# Shaping a nanobody against ChrR

How can a binder meet exposed charges and cover greasy side chains on the same small surface? This site on the transcription negative regulator ChrR, from Gammaproteobacteria, mixes glutamates and arginines with hydrophobic residues across its strands and loops. All structures here are computed, and each change in binding reflects how a predictive model rates that variant's interface, with nothing measured.

Target sequence: MLEQEALLARHQWEPLAEGVFIATLYASGEEGPRAALLHYLPGARVANHLHRGFEHILILHGSQQDGAVTYGVGDLVIHRPGTGHDILSVEGCIALGIWEKPVQF

Starting nanobody: QLQLVESGGGLVQAGGSMRLSCAASGFSNNWVLGWHRQAPGKQRELVAKIFDGSTSYDDSVKGRFTISRDNTKNTVYLQMNSLKVEDTAVYYCAAYNVQGAGLWPYWGQGTQVTVSS

The predicted pose of the binder on its target:
């Protein structure tokens, strides 16, 4: 189990959207595989987006809502290409994201 | 703290050359940097972008314009050669995080380039 404070301190966080920060672990060009940590402040959202490849999300701290479903620590969520959603984190969260391709907003 | 500031615009004769600079303060190597332009009465259009040494250009400028980035100065350049009157526009430096593709949330104030015949 990774502590929130240690995770936040160990990475360089950059803004992605209001209340959402990203720490890129790797990115293979603009269109290739990428991985990052995501940090949602309480109440933050990521706008609706389309998955162009597989998306793997592992919740490391807190929780996030995807429609009526809430995912918490230890949940591994996999989204198939051609699906889309928006994400809300009421309490805030830190998640690991791994993508085959960039999402489309 | 994140800031884009363009410089280097001005008046140039057709056939001439000009280099634009964009100081990209606070942007790490995880950002796509690019140049857009807006000609009078036209919509803003992407001219060139660069990420991790890989470049992309609008067809109208291929072979004439070169985008480059100096990571030690955190500056992106647009070298414009063989300029044409139709290249007249306000040129904007822009940036997006590579993880946020499809949106350009950061923009400079623009620099005017005028190509006279």
């Amino acid at each position: 189990m990774l502590e929130q404070e240690a995770l936040l301190a160990r990475h360089q966080w950059e803004p992605l959207a209001e209340g959402v920060f990203i720490a890129t672990l790797y990115a293979s060009g603009e269109e290739g595989p990428r991985a990052a940590l995501l940090h949602y402040l309480p109440g933050a959202r990521v706008a609706n987006h389309l998955h162009r490849g597989f998306e793997h999300i592992l919740i490391l701290h807190g929780s996030q809502q995807d429609g009526a479903v809430t995912y918490g620590v230890g949940d591994l969520v996999i989204h198939r290409p051609g699906t889309g959603h928006d994400i809300l984190s009421v309490e805030g969260c830190i998640a690991l994201g791994i993508w085959e391709k960039p999402v489309q907003f | 703290q994140l800031q884009l500031v363009e410089s280097g615009g001005g008046l140039v004769q057709a056939g001439g050359s000009m280099r634009l600079s964009c100081a990209a303060s606070g942007f790490s190597n995880n950002w796509v940097l690019g140049w857009h332009r807006q000609a009078p009465g036209k919509q803003r259009e992407l001219v060139a972008k660069i990420f991790d040494g890989s470049t992309s250009y609008d067809d109208s400028v291929k072979g004439r314009f070169t985008i480059s980035r100096d990571n030690t100065k955190n500056t992106v350049y647009l070298q414009m050669n063989s300029l044409k009157v139709e290249d007249t526009a306000v040129y904007y430096c822009a940036a997006y995080n590579v993880q946020g593709a499809g949106l350009w949330p950061y923009w400079g104030q623009g620099t005017q380039v005028t190509v006279s015949s």

Residues are numbered sequentially along each chain, without an antibody scheme. Each round mutates the working design, the best nanobody so far.

## Across the binding loops

What happens with Phe51Ile in CDR2 and Gly100Ala in CDR3? The pair is predicted to destabilize the complex. Phe51 rests on the target's Gly29 and Glu30, while Gly100 grazes its Leu16 and Phe105. The variant cannot be placed reliably, so a loss of ring packing is only a possible cause.

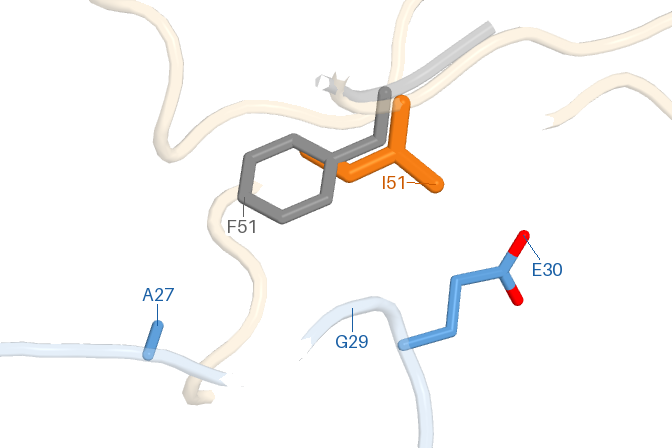
Phe51Ile, with the old side chain gray, the new one orange, and target Ala27, Gly29 and Glu30 blue. In every panel, a dashed line is a polar contact in that particular model; a bond that most other predictions lack is treated as absent in the text.

How does Tyr106Leu, at the end of CDR3, fare? It is expected to hurt. Tyr106 only brushes target Pro15, and the variant has no dependable bound model, so contacts do not explain this.

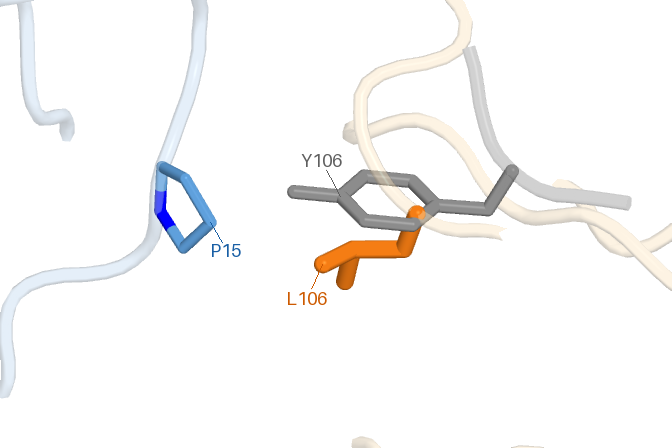
Tyr106Leu beside target Pro15.

What about Val32Tyr in CDR1 with Val98Leu in CDR3? Strong destabilization is predicted. Val32 lies against target Glu30, and Val98 makes a backbone hydrogen bond to target Arg34. Larger side chains may crowd these spots, though their placement is uncertain.

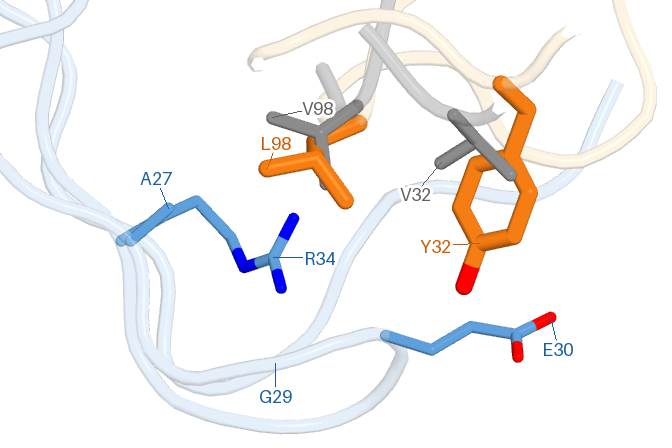
Val32Tyr and Val98Leu near target Glu30 and Arg34.

Do Phe51Met and Val98Thr suit the site? Together they are expected to hurt badly, and no clear binding arrangement emerges. Methionine removes the ring over target Gly29 and Glu30, while threonine makes a hydrophobic position polar. Either could be responsible.

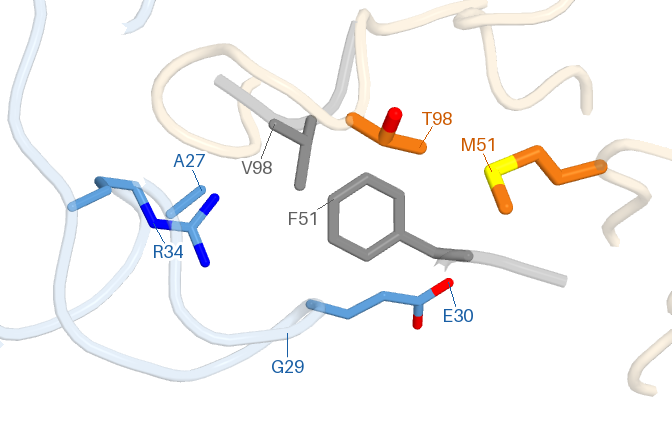
Phe51Met and Val98Thr near target Gly29, Glu30 and Arg34.

How does CDR1 take Asn30Leu and Trp31Phe? The complex is predicted to be destabilized. Asn30 touches target Thr24, and Trp31 covers target Glu14 and Pro15, hydrogen-bonding to the glutamate. The new contacts are unresolved, but phenylalanine lacks tryptophan's ring NH donor, which may matter.

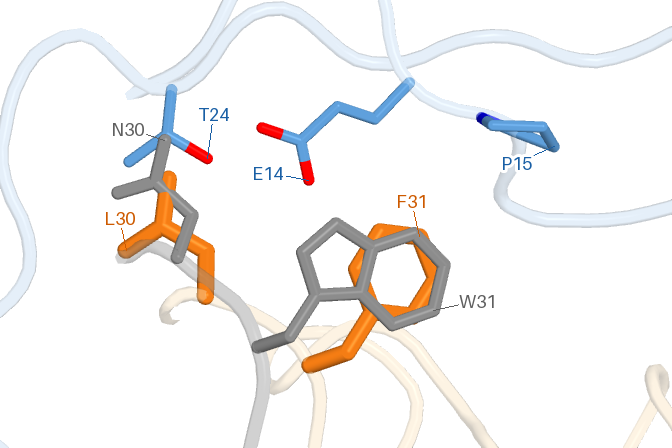
Asn30Leu and Trp31Phe with target Glu14, Pro15 and Thr24.

What comes of Val32Arg with Gln99Leu in CDR3? They are expected to hurt greatly, leaving the start as the working design. Val32 meets target Glu30, and Gln99 lies along target Ile22 and Arg34. Arginine might be too bulky despite its complementary charge, but there is no trustworthy structure to check.

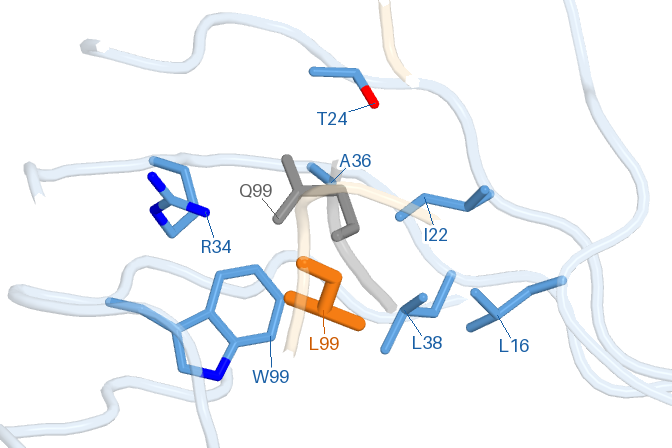
Gln99Leu among target Ile22, Arg34 and Trp99.

## CDR3 and the target's strands

What do Asn97His and Gly100Ile do? They are predicted to stabilize the complex greatly, and both enter the working design. Position 97 trades a hydrogen bond to target Glu14 for packing against target Leu16 and Ile22. Ile100 covers target Leu16 and Phe105, which glycine hardly reaches, and binder Gln99 gains a backbone hydrogen bond with target Val103. Burying this hydrophobic patch probably explains the gain, though neither mutation is tested alone.

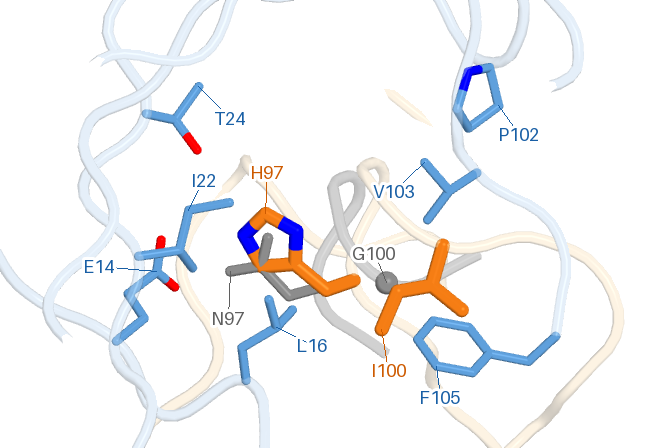
Asn97His and Gly100Ile with target Leu16, Ile22 and Phe105.

Does Gln99Glu help or hurt? It is expected to hurt severely. Besides its backbone bond, Gln99 nestles against the target's Ile22, Arg34 and Trp99. The variant finds no convincing placement; burying a charge here may cost more than the nearby arginine repays.

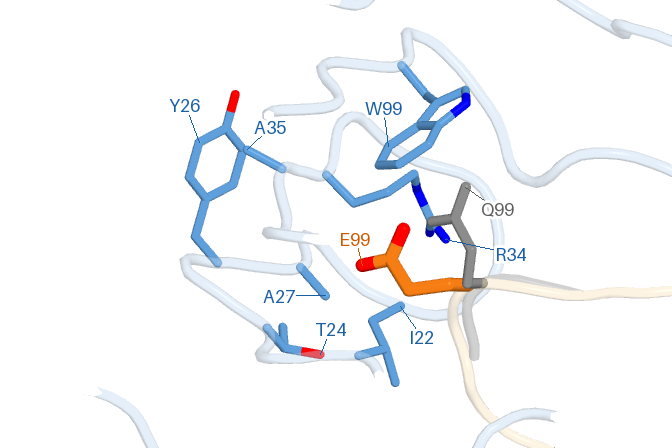
Gln99Glu among target Ile22, Arg34 and Trp99.

## Around the target's acidic loop

What is the effect of Lys49His in CDR2? The prediction is a sharply destabilized complex. Lys49 lies against target Glu30 and forms a salt bridge with it. Shorter and mostly neutral, histidine probably cannot do the same, although its contacts are uncertain.

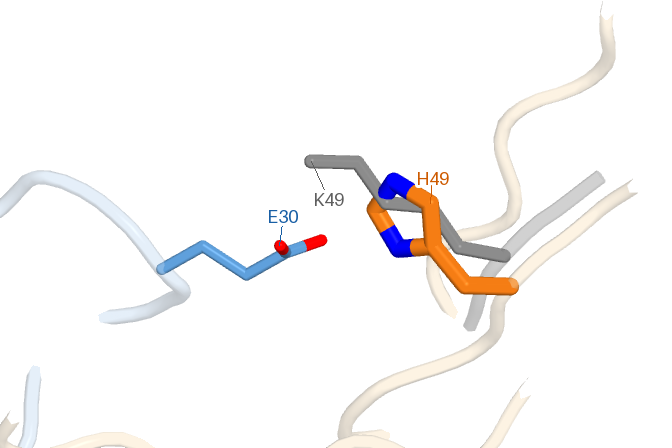
Lys49His beside target Glu30.

And the nearby charge reversal Asp52Arg? It is expected to help and is carried forward. Aspartate has no lasting target contact, whereas arginine reaches the backbone of target Ala27 with a hydrogen bond. Binder Val98 also settles against target Glu30. Removing a negative charge near an acidic loop may contribute.

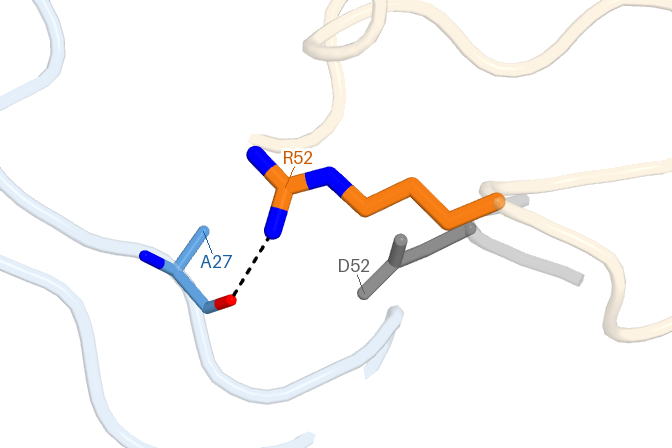
Asp52Arg beside target Ala27.

How does Phe51Met fare alone? It is predicted to destabilize the complex strongly. Methionine still touches target Gly29, but both it and binder Val98 lose target Glu30. A flat, rigid ring seems to support this loop better than a flexible chain.

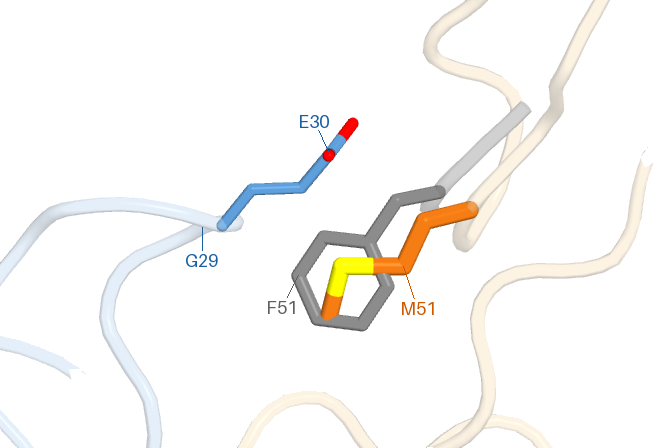
Phe51Met with target Gly29 and Glu30.

What if Phe51Thr comes with Ala101Val in CDR3? This is expected to hurt considerably. Val101 keeps alanine's backbone bonds to target Val103 and Phe105 and adds packing against target Arg52, Pro102 and Gln104. However, Thr51 loses target Gly29, and binder Val32 and Val98 leave target Glu30. Those losses apparently outweigh the additions.

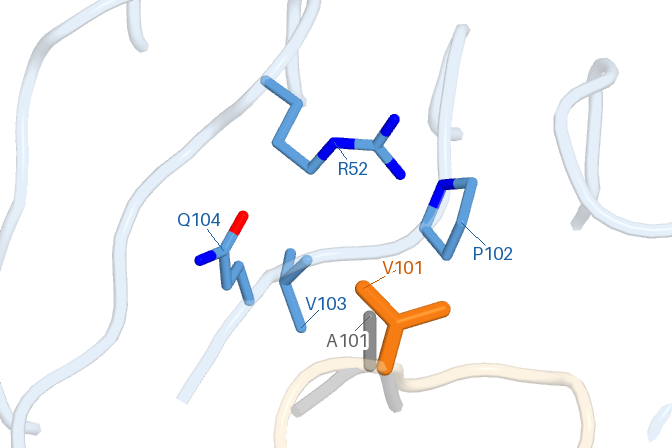
Ala101Val near target Arg52, Pro102 and Gln104.

Where do Val32His and Ile100Met lead? They lead to a large predicted destabilization. Met100 covers target Leu16 and Phe105 as isoleucine does, but His32 scarcely meets target Glu30. Despite some new packing elsewhere, binder Phe51 leaves target Gly29 and Glu30, and binder Asn30 leaves target Thr24. Bulk at position 32 may shift the fit.

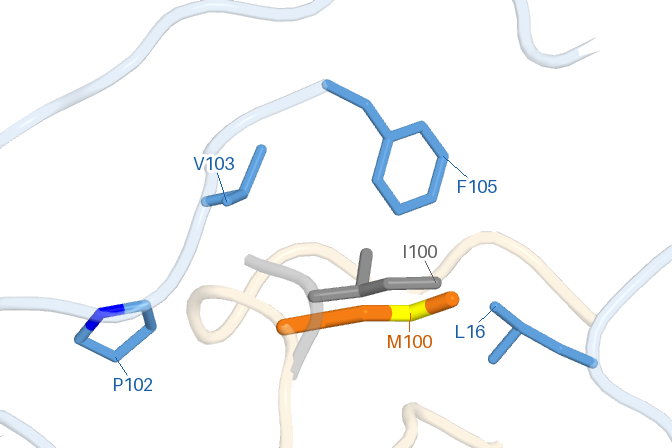
Ile100Met with target Leu16 and Phe105.

What does Phe51Asn bring? It is expected to hurt badly. Asparagine loses target Gly29 and only skims Glu30. The binder's Val32 and Tyr96 also lose that glutamate, and its Arg52 loses the bond to target Ala27. New CDR3 contacts elsewhere do not seem to compensate.

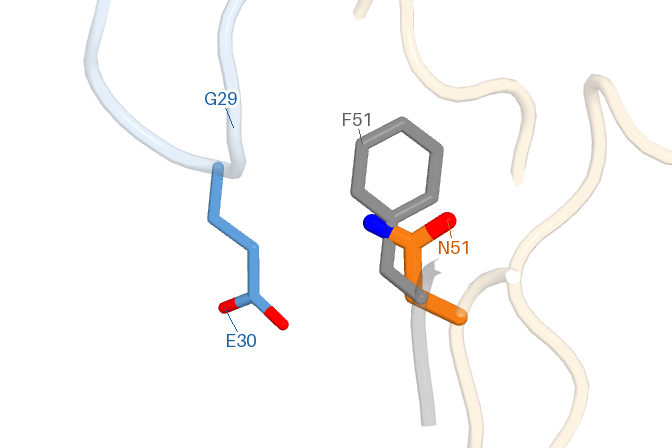
Phe51Asn with target Gly29 and Glu30.

How do two new CDR3 charges, Tyr96Arg and Ala101Asp, play out? They are predicted to stabilize the complex, and the working design takes both. Arg96 replaces tyrosine's hydrogen bond to target Glu30 with a salt bridge. Asp101 retains the backbone bonds, touches target Pro102 and pairs with target Arg52. The two bridges together plausibly outweigh repulsion between Asp101 and target Glu31.

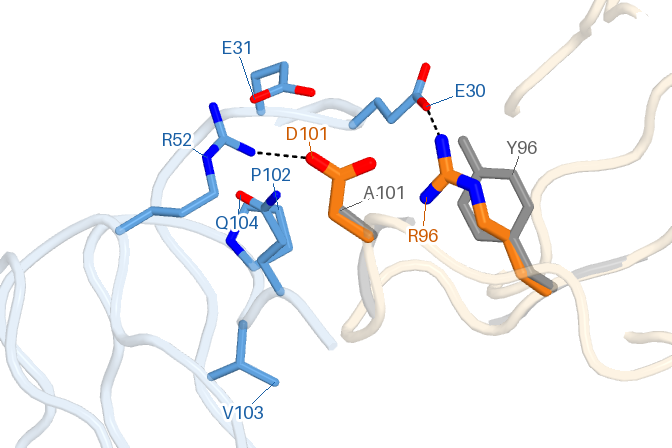
Tyr96Arg and Ala101Asp with target Glu30, Glu31 and Arg52.

What does Phe51Asn do in this new setting? It is still expected to hurt, though less severely. Asparagine makes only glancing contact with target Gly29 and Glu30, and binder Val98 slips off Glu30. The added salt bridges may cushion the loss of the ring.

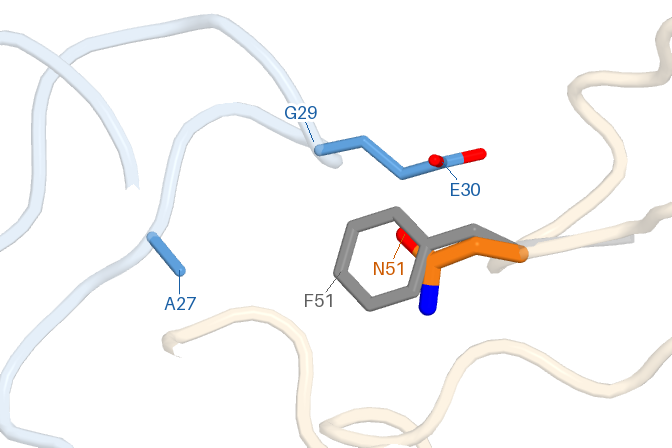
Phe51Asn near target Ala27, Gly29 and Glu30.

## CDR1 and its neighbouring loops

What follows from Ser28Asn with Gln99Met? The pair is predicted to destabilize the complex. Asn28 preserves serine's hydrogen bond to target Glu14. Met99 adds packing against target Thr24 but lacks the hydrogen bond that Gln99 now makes to target Arg34, and binder Val98 loses target Glu30. This suggests a role for glutamine's polar tip.

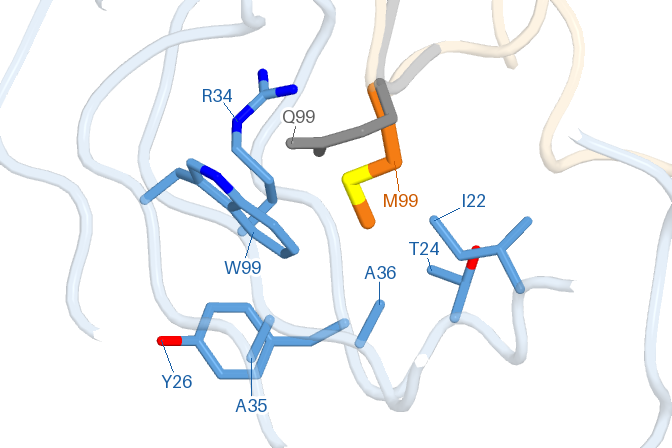
Gln99Met among target Ile22, Thr24, Arg34 and Trp99.

How about Asn30His with Arg52Tyr? These mutations are expected to hurt. His30 stays against target Thr24 but drops the hydrogen bond Asn30 now makes to target Glu14. Tyr52 gives up arginine's bond to the backbone of target Ala27. Either missing bond could account for the result.

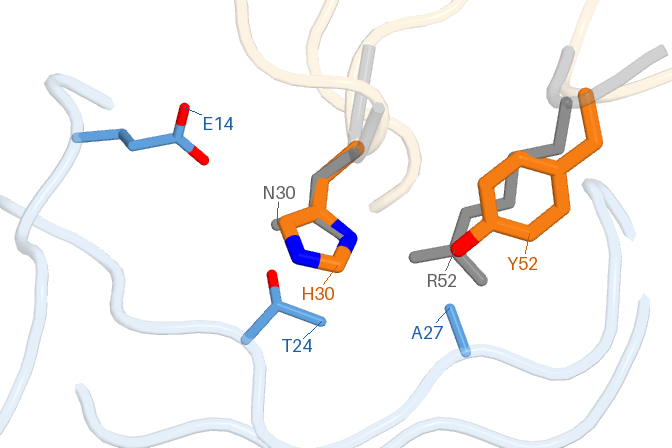
Asn30His and Arg52Tyr with target Glu14, Thr24 and Ala27.

What happens when Val32Tyr accompanies Ile100Leu? Marked destabilization is predicted. Leu100 keeps contact with target Phe105 and also reaches Leu16, while Tyr32 and binder Ser54 gain hydrogen bonds to target Glu30. Yet that glutamate loses its salt bridge with binder Arg96 and its packing with binder Lys49 and Val98. Tyrosine may be displacing better partners.

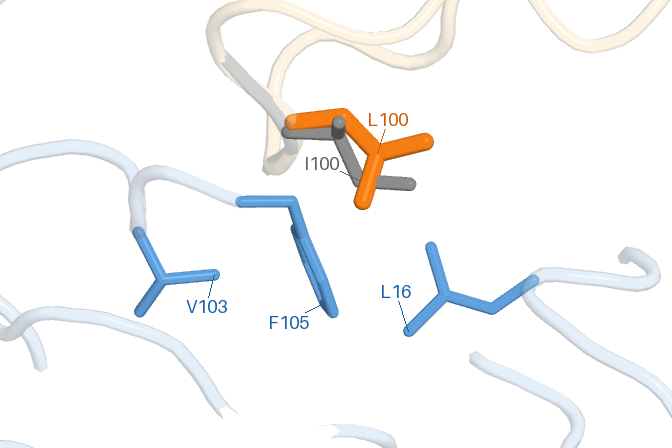
Ile100Leu with target Leu16, Val103 and Phe105.

## The interface as a whole

The best design carries Asp52Arg, Tyr96Arg, Asn97His, Gly100Ile and Ala101Asp. Its interface is modelled with confidence, and its complex is predicted to be far more stable than the starting one.

Final sequence: QLQLVESGGGLVQAGGSMRLSCAASGFSNNWVLGWHRQAPGKQRELVAKIFRGSTSYDDSVKGRFTISRDNTKNTVYLQMNSLKVEDTAVYYCAARHVQIDGLWPYWGQGTQVTVSS

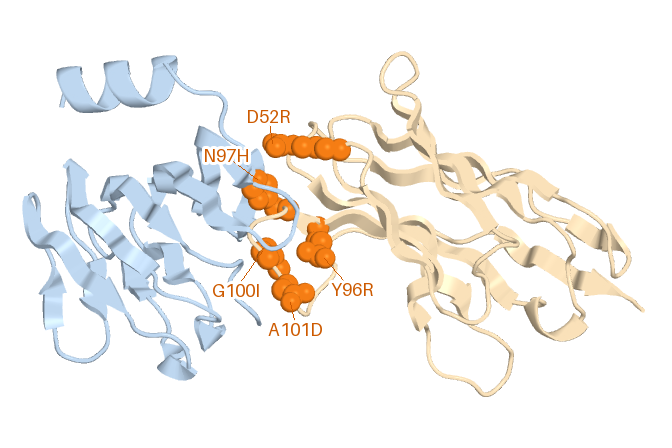
The final complex, with the target pale blue, the binder pale orange and side chains that differ from the start as orange spheres.

What does ChrR want from a binder? The predictions favor surrounding target Glu30 with positive charge from Lys49 and Arg96 and close packing from Phe51, Val32 and Val98, while binder Arg52 reaches the nearby backbone. In CDR3, they favor His97 and a hydrophobic Ile100 over the target's Leu16, Ile22 and Phe105, a neutral, polar Gln99 beside target Arg34, and an acidic Asp101 facing target Arg52. In CDR1, Ser28, Asn30 and Trp31 supply hydrogen bonds to target Glu14.

Single mutations argue against removing the ring at binder position 51, replacing Lys49 with histidine or putting a negative charge at 99. Bulk at 32 also looks unfavorable, although it is only tried alongside other mutations. Extra contacts are not predicted to pay off when they come at the expense of the cluster around target Glu30.